A binder for this site has to cover greasy leucine, phenylalanine and proline side chains while also satisfying the charged and polar groups around them. Burying hydrocarbon is usually rewarded, whereas burying a charge without a partner is costly. The site spans helices and loops of a response regulator receiver domain-containing protein from Cryptosporangium, and the binder is a nanobody.

Target: MTDGGGATGRSRRVLIVEDQPDLAALFTLQLQALGWRVDQVGTEAEAIQIAATEPPDAIIIDTLIPAADGQPLIDRLRAELAGRPCRLIISTIYEPSDFAGVDVDAVLTLPHHRAALEYALLAS

Starting nanobody: DVQLQASGGGSVQAGGSLRLSCVASQNLFRFFLGGWYRQVPGSQRERVALIFDDDTLFAGSVEGRFTISRDNAKNSIYLQMNNLKPEDSAVYYCRAYKKHEYWGQGTQVTVSS

The two are predicted to dock like this:
Amino acid sequence: MTDGGGATGRSRRVLIVEDQPDLAALFTLQLQALGWRVDQVGTEAEAIQIAATEPPDAIIIDTLIPAADGQPLIDRLRAELAGRPCRLIISTIYEPSDFAGVDVDAVLTLPHHRAALEYALLAS
Amino acid sequence: DVQLQASGGGSVQAGGSLRLSCVASQNLFRFFLGGWYRQVPGSQRERVALIFDDDTLFAGSVEGRFTISRDNAKNSIYLQMNNLKPEDSAVYYCRAYKKHEYWGQGTQVTVSS
Repeated sequence: MTDGGGATGRSRRVLIVEDQPDLAALFTLQLQALGWRVDQVGTEAEAIQIAATEPPDAIIIDTLIPAADGQPLIDRLRAELAGRPCRLIISTIYEPSDFAGVDVDAVLTLPHHRAALEYALLAS
Repeated sequence: DVQLQASGGGSVQAGGSLRLSCVASQNLFRFFLGGWYRQVPGSQRERVALIFDDDTLFAGSVEGRFTISRDNAKNSIYLQMNNLKPEDSAVYYCRAYKKHEYWGQGTQVTVSS
């Protein structure tokens, strides 16, 4: 007896790893406009904890720099996600080629348009 | 050497308008987060308005009254402030952020009742 159209499904969740509050606010605006529920943490350690305890459908990481090896973070996040589907995206002021050795689903150079962000979140 | 120059402040009566300008010495605002912040003595700076690419965000207390825009040809951002209230009185600072953070020197806005 519940055949009526109705309640929307759960919004997909995205976690932003961003230590600058104003950038986090703008990313949240962009993602909410695309229909996502947005959580934010300021550190990679917090992101690992969330991946383990309340895994999101996507993680956008704005804390990596080219001089540091980002692959250990990515490996740790995938391990904590334990095979659950989750797109891992680097958001950066650097060139995508600077992260070519890091196994993520997309690299976006700031500033990104809403369309590019949507594509990165949904492409496979 | 990058510098931001804020201007356009002044004294107005409540209900009035002002337009603040922030000019960068280099082409910053095309690619940087741009913003306006304000501070009254004894308080921390608070966010007023942000612009990043085509997206904008405003503090709740100014939404609907203030608008922000960017002119990449002039390396500038602007804050249009309409229907001003005495509680909008503050020093207004512009900011540009990407890898590095740059602040203008501030411009005083005073709104009398």

All structures and binding changes here are a model's predictions, not experimental observations. Residues are numbered sequentially along each chain, not by an antibody scheme. Each step edits the best design so far and is compared with it.

## Step 1: K98W

Lys98, in the nanobody's CDR3, rests against the target's Ile93. The predicted effect of K98W is about neutral, so Lys98 stays. Tryptophan meets the same isoleucine, and its larger surface apparently finds nothing more to cover.

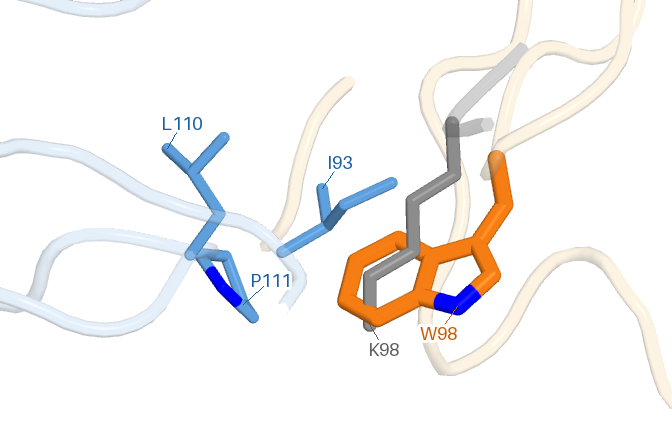
K98W near target Ile93, Leu110 and Pro111, with the old side chain gray, the new one orange and target residues blue. Each close-up shows one of several predicted models, with close polar atoms joined by dashes; only those that persist from model to model count as bonds in the text.

## Step 2: F52L/L57Y

In CDR2, Phe52 contacts the target's Leu23, Leu26, Phe27, Leu110 and Pro111, while Leu57 meets its Ala25. The pair is predicted to bind far more loosely and is dropped. The model cannot place this variant reliably. A smaller residue at 52 or a bulkier one at 57 could be responsible.

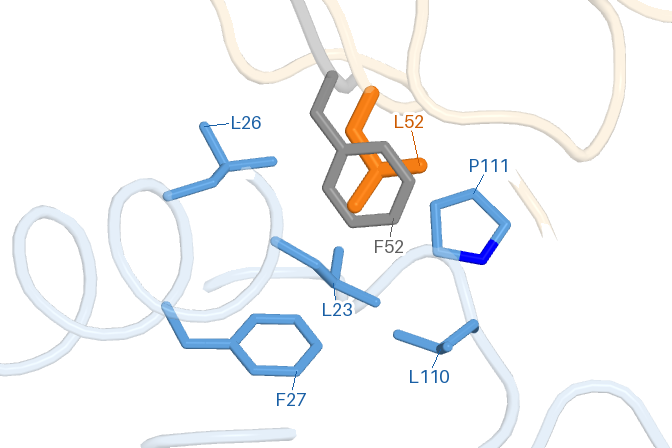
F52L with target Leu23, Leu26, Phe27, Leu110 and Pro111.

## Step 3: L50K/R95Y

Leu50 in CDR2 lies against the target's Asp22 and Leu26, and Arg95 in CDR3 forms a salt bridge with that aspartate. The model estimates that L50K/R95Y greatly diminishes binding, and both edits are discarded. No dependable pose emerges. Putting a charge beside a leucine and removing a salt bridge are both plausible costs.

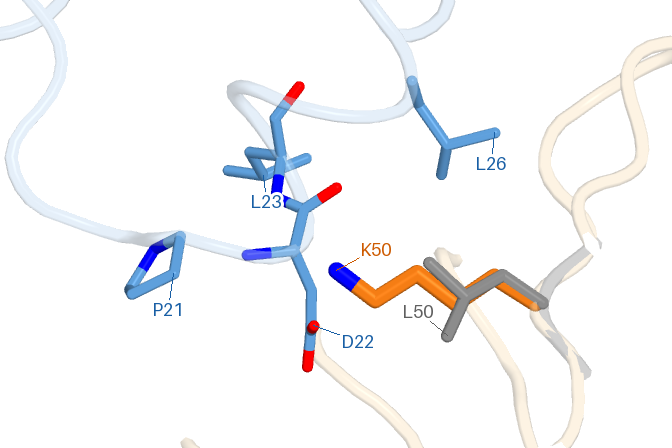
L50K, laid onto the earlier design's pose, with target Pro21, Asp22, Leu23 and Leu26.

## Step 4: L33F

Leu33 in CDR1 touches the target's Asp22, Leu23 and Leu26. The computed outcome of L33F is negative for binding, so leucine remains. The variant's placement is uncertain, leaving no contacts to interpret, though a rigid ring may be hard to accommodate here.

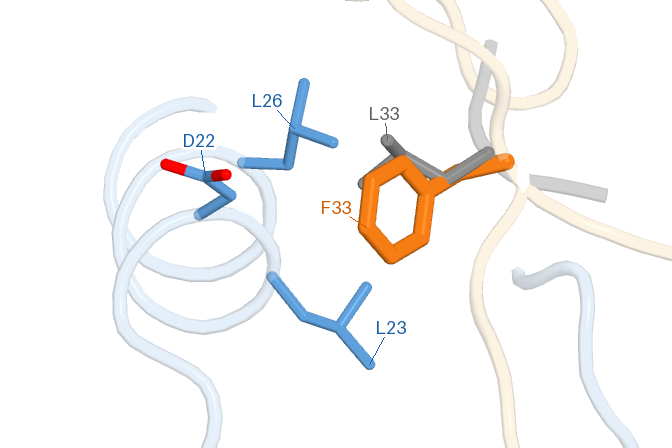
L33F with target Asp22, Leu23 and Leu26.

## Step 5: D53A

Asp53 in CDR2 sits against the target's Pro111 and His113 and hydrogen-bonds to the histidine. D53A is expected to make binding much tighter, and it is carried forward. Ala53 still touches His113, while the binder's Asp54 takes over the hydrogen bond. The likely gain is that a carboxylate no longer has to shed water beside a proline, and the histidine still has a partner.

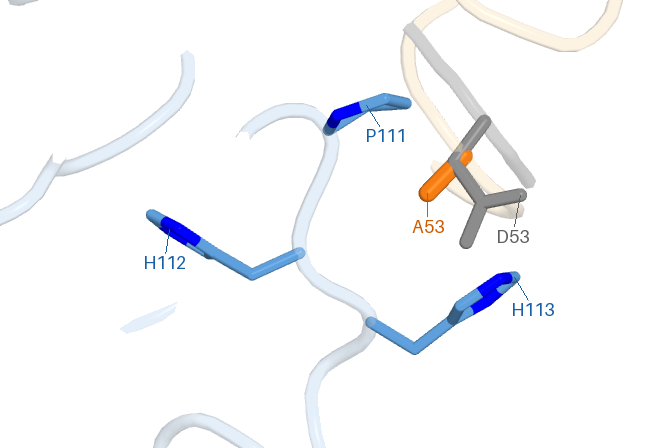
D53A with target Pro111, His112 and His113.

## Step 6: L50M/F52L

Leu50 contacts the target's Asp22 and Leu26, and Phe52 spans its hydrophobic patch, now reaching Gln30 too. The L50M/F52L form is predicted to grip less tightly and is set aside. Met50 keeps the same partners, but Leu52 loses Leu23, Gln30 and Leu110. That shrinkage probably outweighs the binder's added contacts from Asp55 to Gln30 and Leu57 to Leu29, although methionine may share the blame.

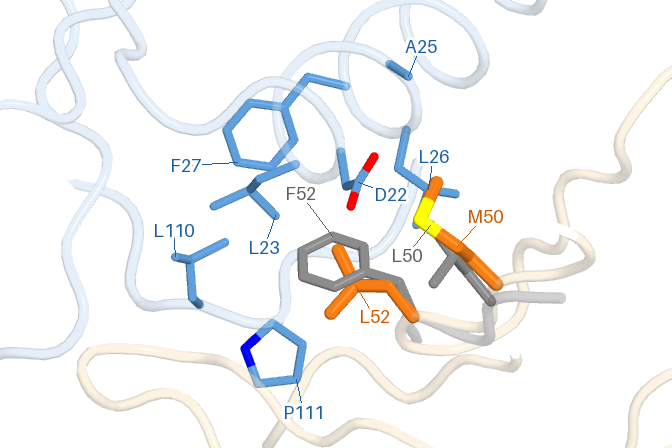
L50M/F52L with target Asp22, Leu23, Ala25, Leu26, Phe27, Leu110 and Pro111.

## Step 7: L50F

This edit changes only Leu50, the neighbor of the target's Asp22 and Leu26. The prediction for L50F is strongly unfavorable, and leucine stays. Phe50 touches Asp22 but loses Leu26, suggesting that the ring cannot settle where leucine does. A larger side chain does not guarantee more contact.

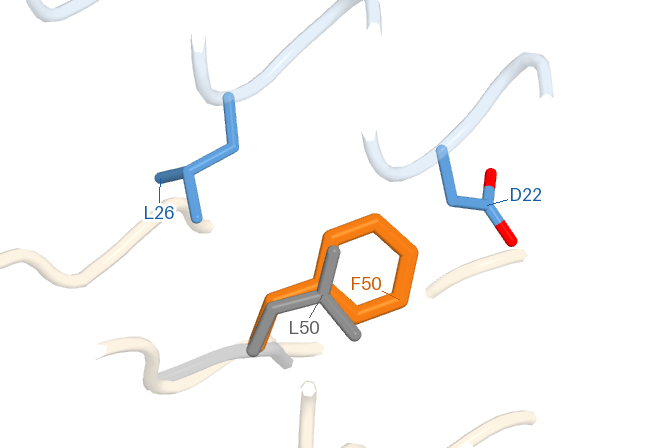
L50F with target Asp22 and Leu26.

## Step 8: T56Y

Thr56 in CDR2 only grazes the target's Leu29. T56Y is predicted to be on par with the best design so far and is not adopted. Tyrosine makes equally little contact, so this position seems too peripheral to benefit from a ring.

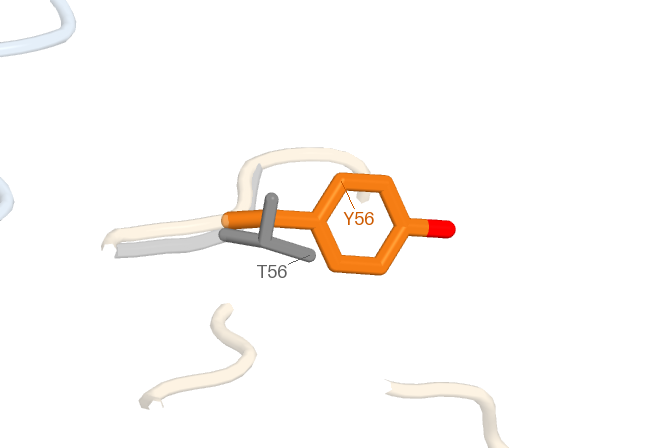
T56Y, with no target residue close enough to be drawn.

## Step 9: L50I

Here Leu50, against the target's Asp22 and Leu26, becomes its isomer. The model estimates that L50I diminishes binding, so it is rejected. Ile50 has the same partners, and the contacts do not explain the loss. Branching nearer the backbone may make the fit less comfortable.

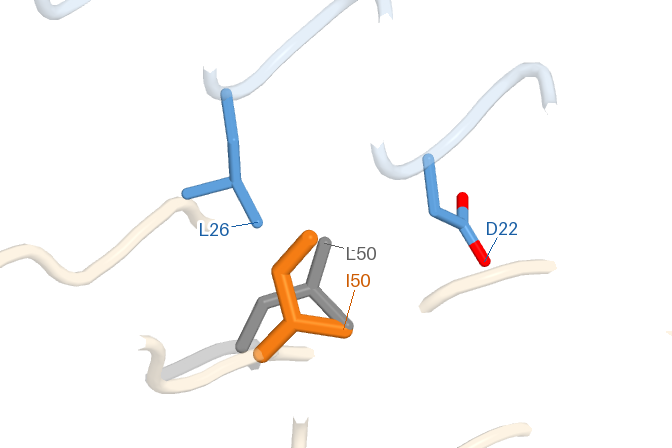
L50I with target Asp22 and Leu26.

## Step 10: D55Y/Y97F

Asp55 in CDR2 hydrogen-bonds to the target's Gln30 and forms a salt bridge with its Arg114. Tyr97 in CDR3 leans on the target's Gln20 and Leu23. The computed outcome is strongly negative, and neither edit is kept. The model finds no trustworthy arrangement. Losing the aspartate's polar pairings is a plausible cause, but its effect cannot be separated from that of Y97F.

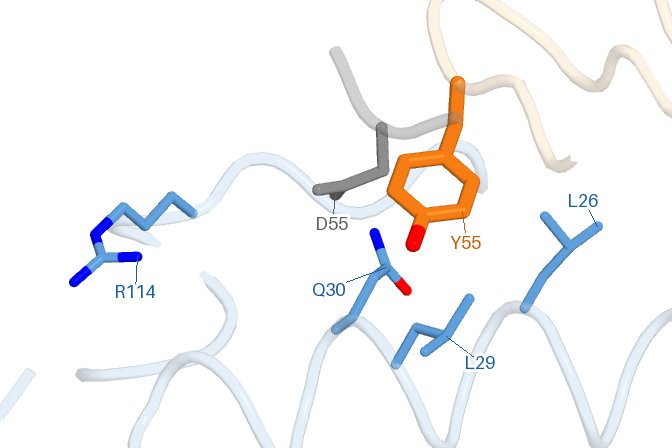
D55Y with target Leu26, Leu29, Gln30 and Arg114.

## Step 11: Y97Q

Tyr97 touches the target's Gln20 and Leu23 without hydrogen-bonding to either. Y97Q is expected to make binding tighter, and it joins the design. Gln97 hydrogen-bonds to Gln20, and the binder's Phe32 gains contact with the target's Ile93 and Leu110. Meanwhile, binder Leu33 draws away from Leu26, and Lys98 from Ile93. The benefit may come from the matched amides, the repacking, or both.

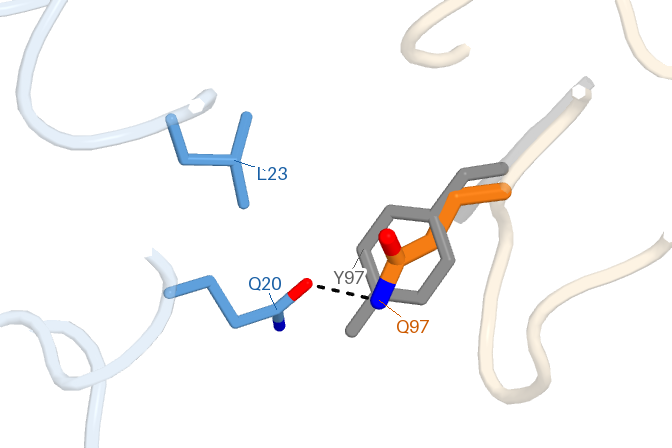
Y97Q with target Gln20 and Leu23.

## Step 12: D54E/K99R

Asp54 in CDR2 hydrogen-bonds to the target's His113, and Lys99 in CDR3 touches its Ile93. This form is predicted to grip less tightly and is dropped. Yet Glu54 keeps the bond, lies against His113 and also bonds to the backbone of Arg114, while Arg99 adds the target's Tyr94. These richer contacts do not account for the result.

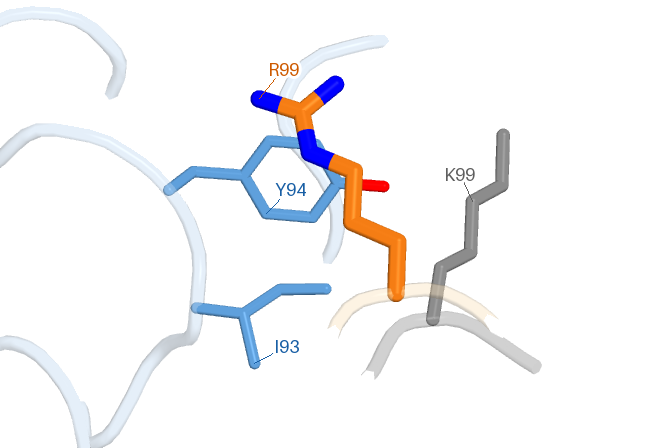
K99R with target Ile93 and Tyr94.

## Step 13: F52G

Phe52 covers the target's Leu23, Leu26, Phe27, Gln30, Leu110 and Pro111. The prediction for F52G is strongly unfavorable, so phenylalanine stays. Glycine merely brushes Leu26 and Pro111, and the binder's Phe32 and Leu50 lose hydrophobic contacts too. New contacts from binder Asp54 and Lys98 do not compensate. The ring probably anchors the surrounding interface.

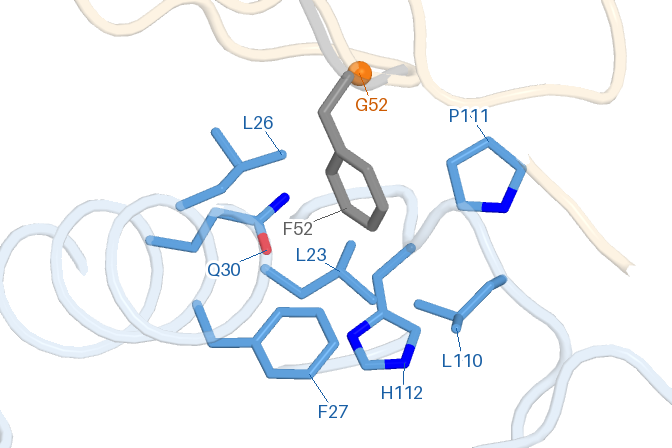
F52G with target Leu23, Leu26, Phe27, Gln30, Leu110, Pro111 and His112.

## Step 14: G34L/K99R

Gly34 in CDR1 has no consistent contact with the target, and Lys99 touches its Ile93. The pair is predicted to bind more tightly than the best design so far, and both edits are carried forward. Arg99 again reaches Tyr94, while Leu34 stays clear of the target and might steady the nanobody itself. Since K99R also appeared in step 12, the partner edit seems to matter, but neither can be credited alone.

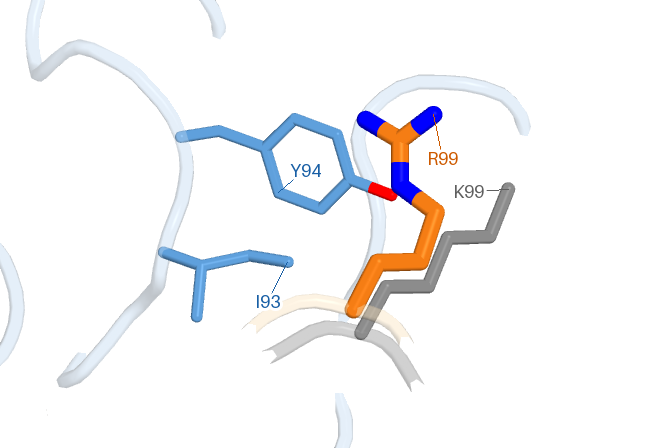
K99R with target Ile93 and Tyr94.

## Step 15: R99L

Arg99 lies against the target's Ile93 and Tyr94. The model estimates that R99L leaves binding about unchanged, so arginine remains. Leucine keeps only Ile93, suggesting that neither the positive charge nor the reach to Tyr94 is essential.

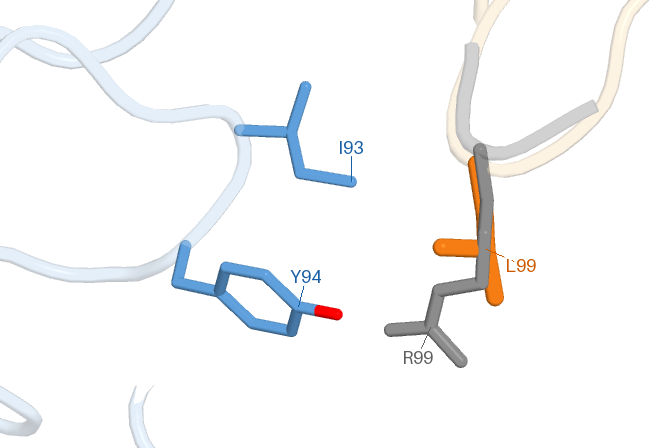
R99L with target Ile93 and Tyr94.

## Step 16: F52N/D54H

Phe52 now touches the target's His112 as well as the hydrophobic patch, and Asp54 bonds to its His113. The computed outcome is strongly negative, and the pair is discarded. His54 preserves the hydrogen bond, but Asn52 retains only Leu26. The binder's Leu50 also loses Leu26, and Gln97 its bond to Gln20. Given step 13, the missing ring is the likelier cause.

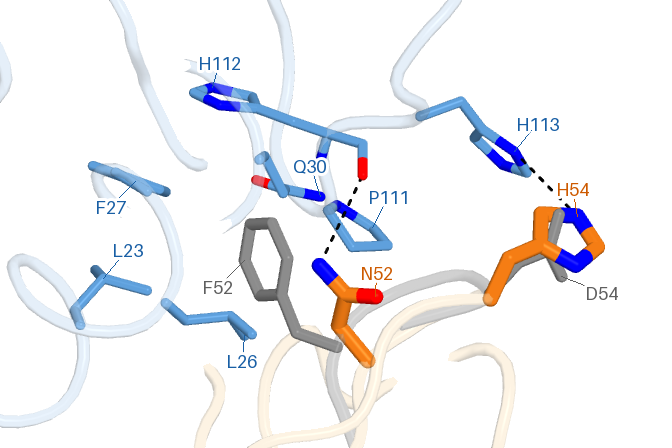
F52N/D54H with target Leu23, Leu26, Phe27, Gln30, Pro111, His112 and His113.

## Step 17: L33M

Leu33 by now only skims the target's Leu26. L33M is expected to make little difference to binding, and it is not adopted. Met33 contacts Asp22 and Leu26, but the binder's Gln97 loses its hydrogen bond to Gln20. The gain and loss may cancel, or both may be minor.

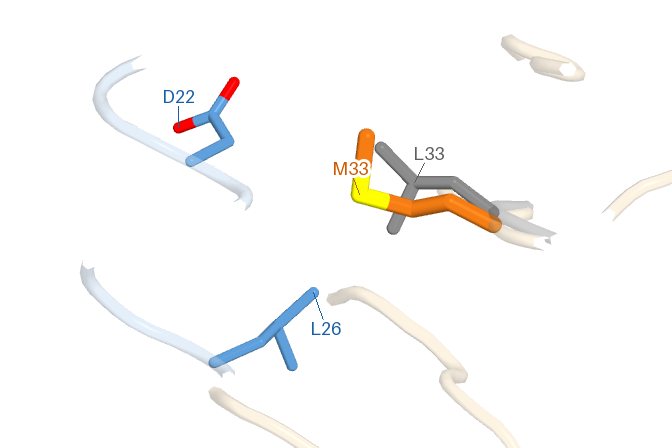
L33M with target Asp22 and Leu26.

## What this target wants

The best design overall carries G34L/D53A/Y97Q/K99R. Its interface is modelled with confidence, and it is predicted to bind far more tightly than the starting nanobody.

Final nanobody: DVQLQASGGGSVQAGGSLRLSCVASQNLFRFFLLGWYRQVPGSQRERVALIFADDTLFAGSVEGRFTISRDNAKNSIYLQMNNLKPEDSAVYYCRAQKRHEYWGQGTQVTVSS

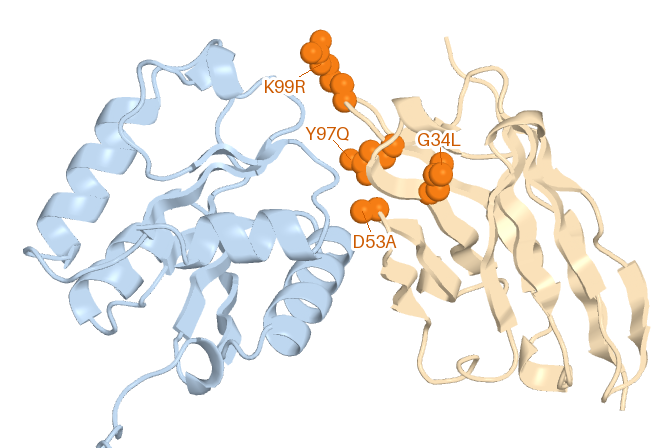
The final complex, with the target pale blue, the binder pale orange and side chains that differ from the start as orange spheres.

The predictions favor a hydrophobic core built around the binder's Phe52, which covers the target's Leu23, Leu26, Phe27, Leu110 and Pro111. Phe32 supports it, and Leu50 fits against Leu26. Position 53 does better with a small, uncharged side chain than with aspartate.

Around that core, the favored design gives polar groups matching partners. Binder Tyr37, Arg47 and Arg95 engage the target's Asp22, while Asp54 pairs with His113, Asp55 with Gln30 and Arg114, and Gln97 with Gln20. Most of these pairings are not tested individually. Leu34 and Arg99 are favored as a pair, though 99 also accepts leucine.

The predictions argue against shrinking Phe52, replacing Leu50 even with its isomer, or putting phenylalanine at 33. Added aromatic bulk at 56 or 98 brings no expected benefit.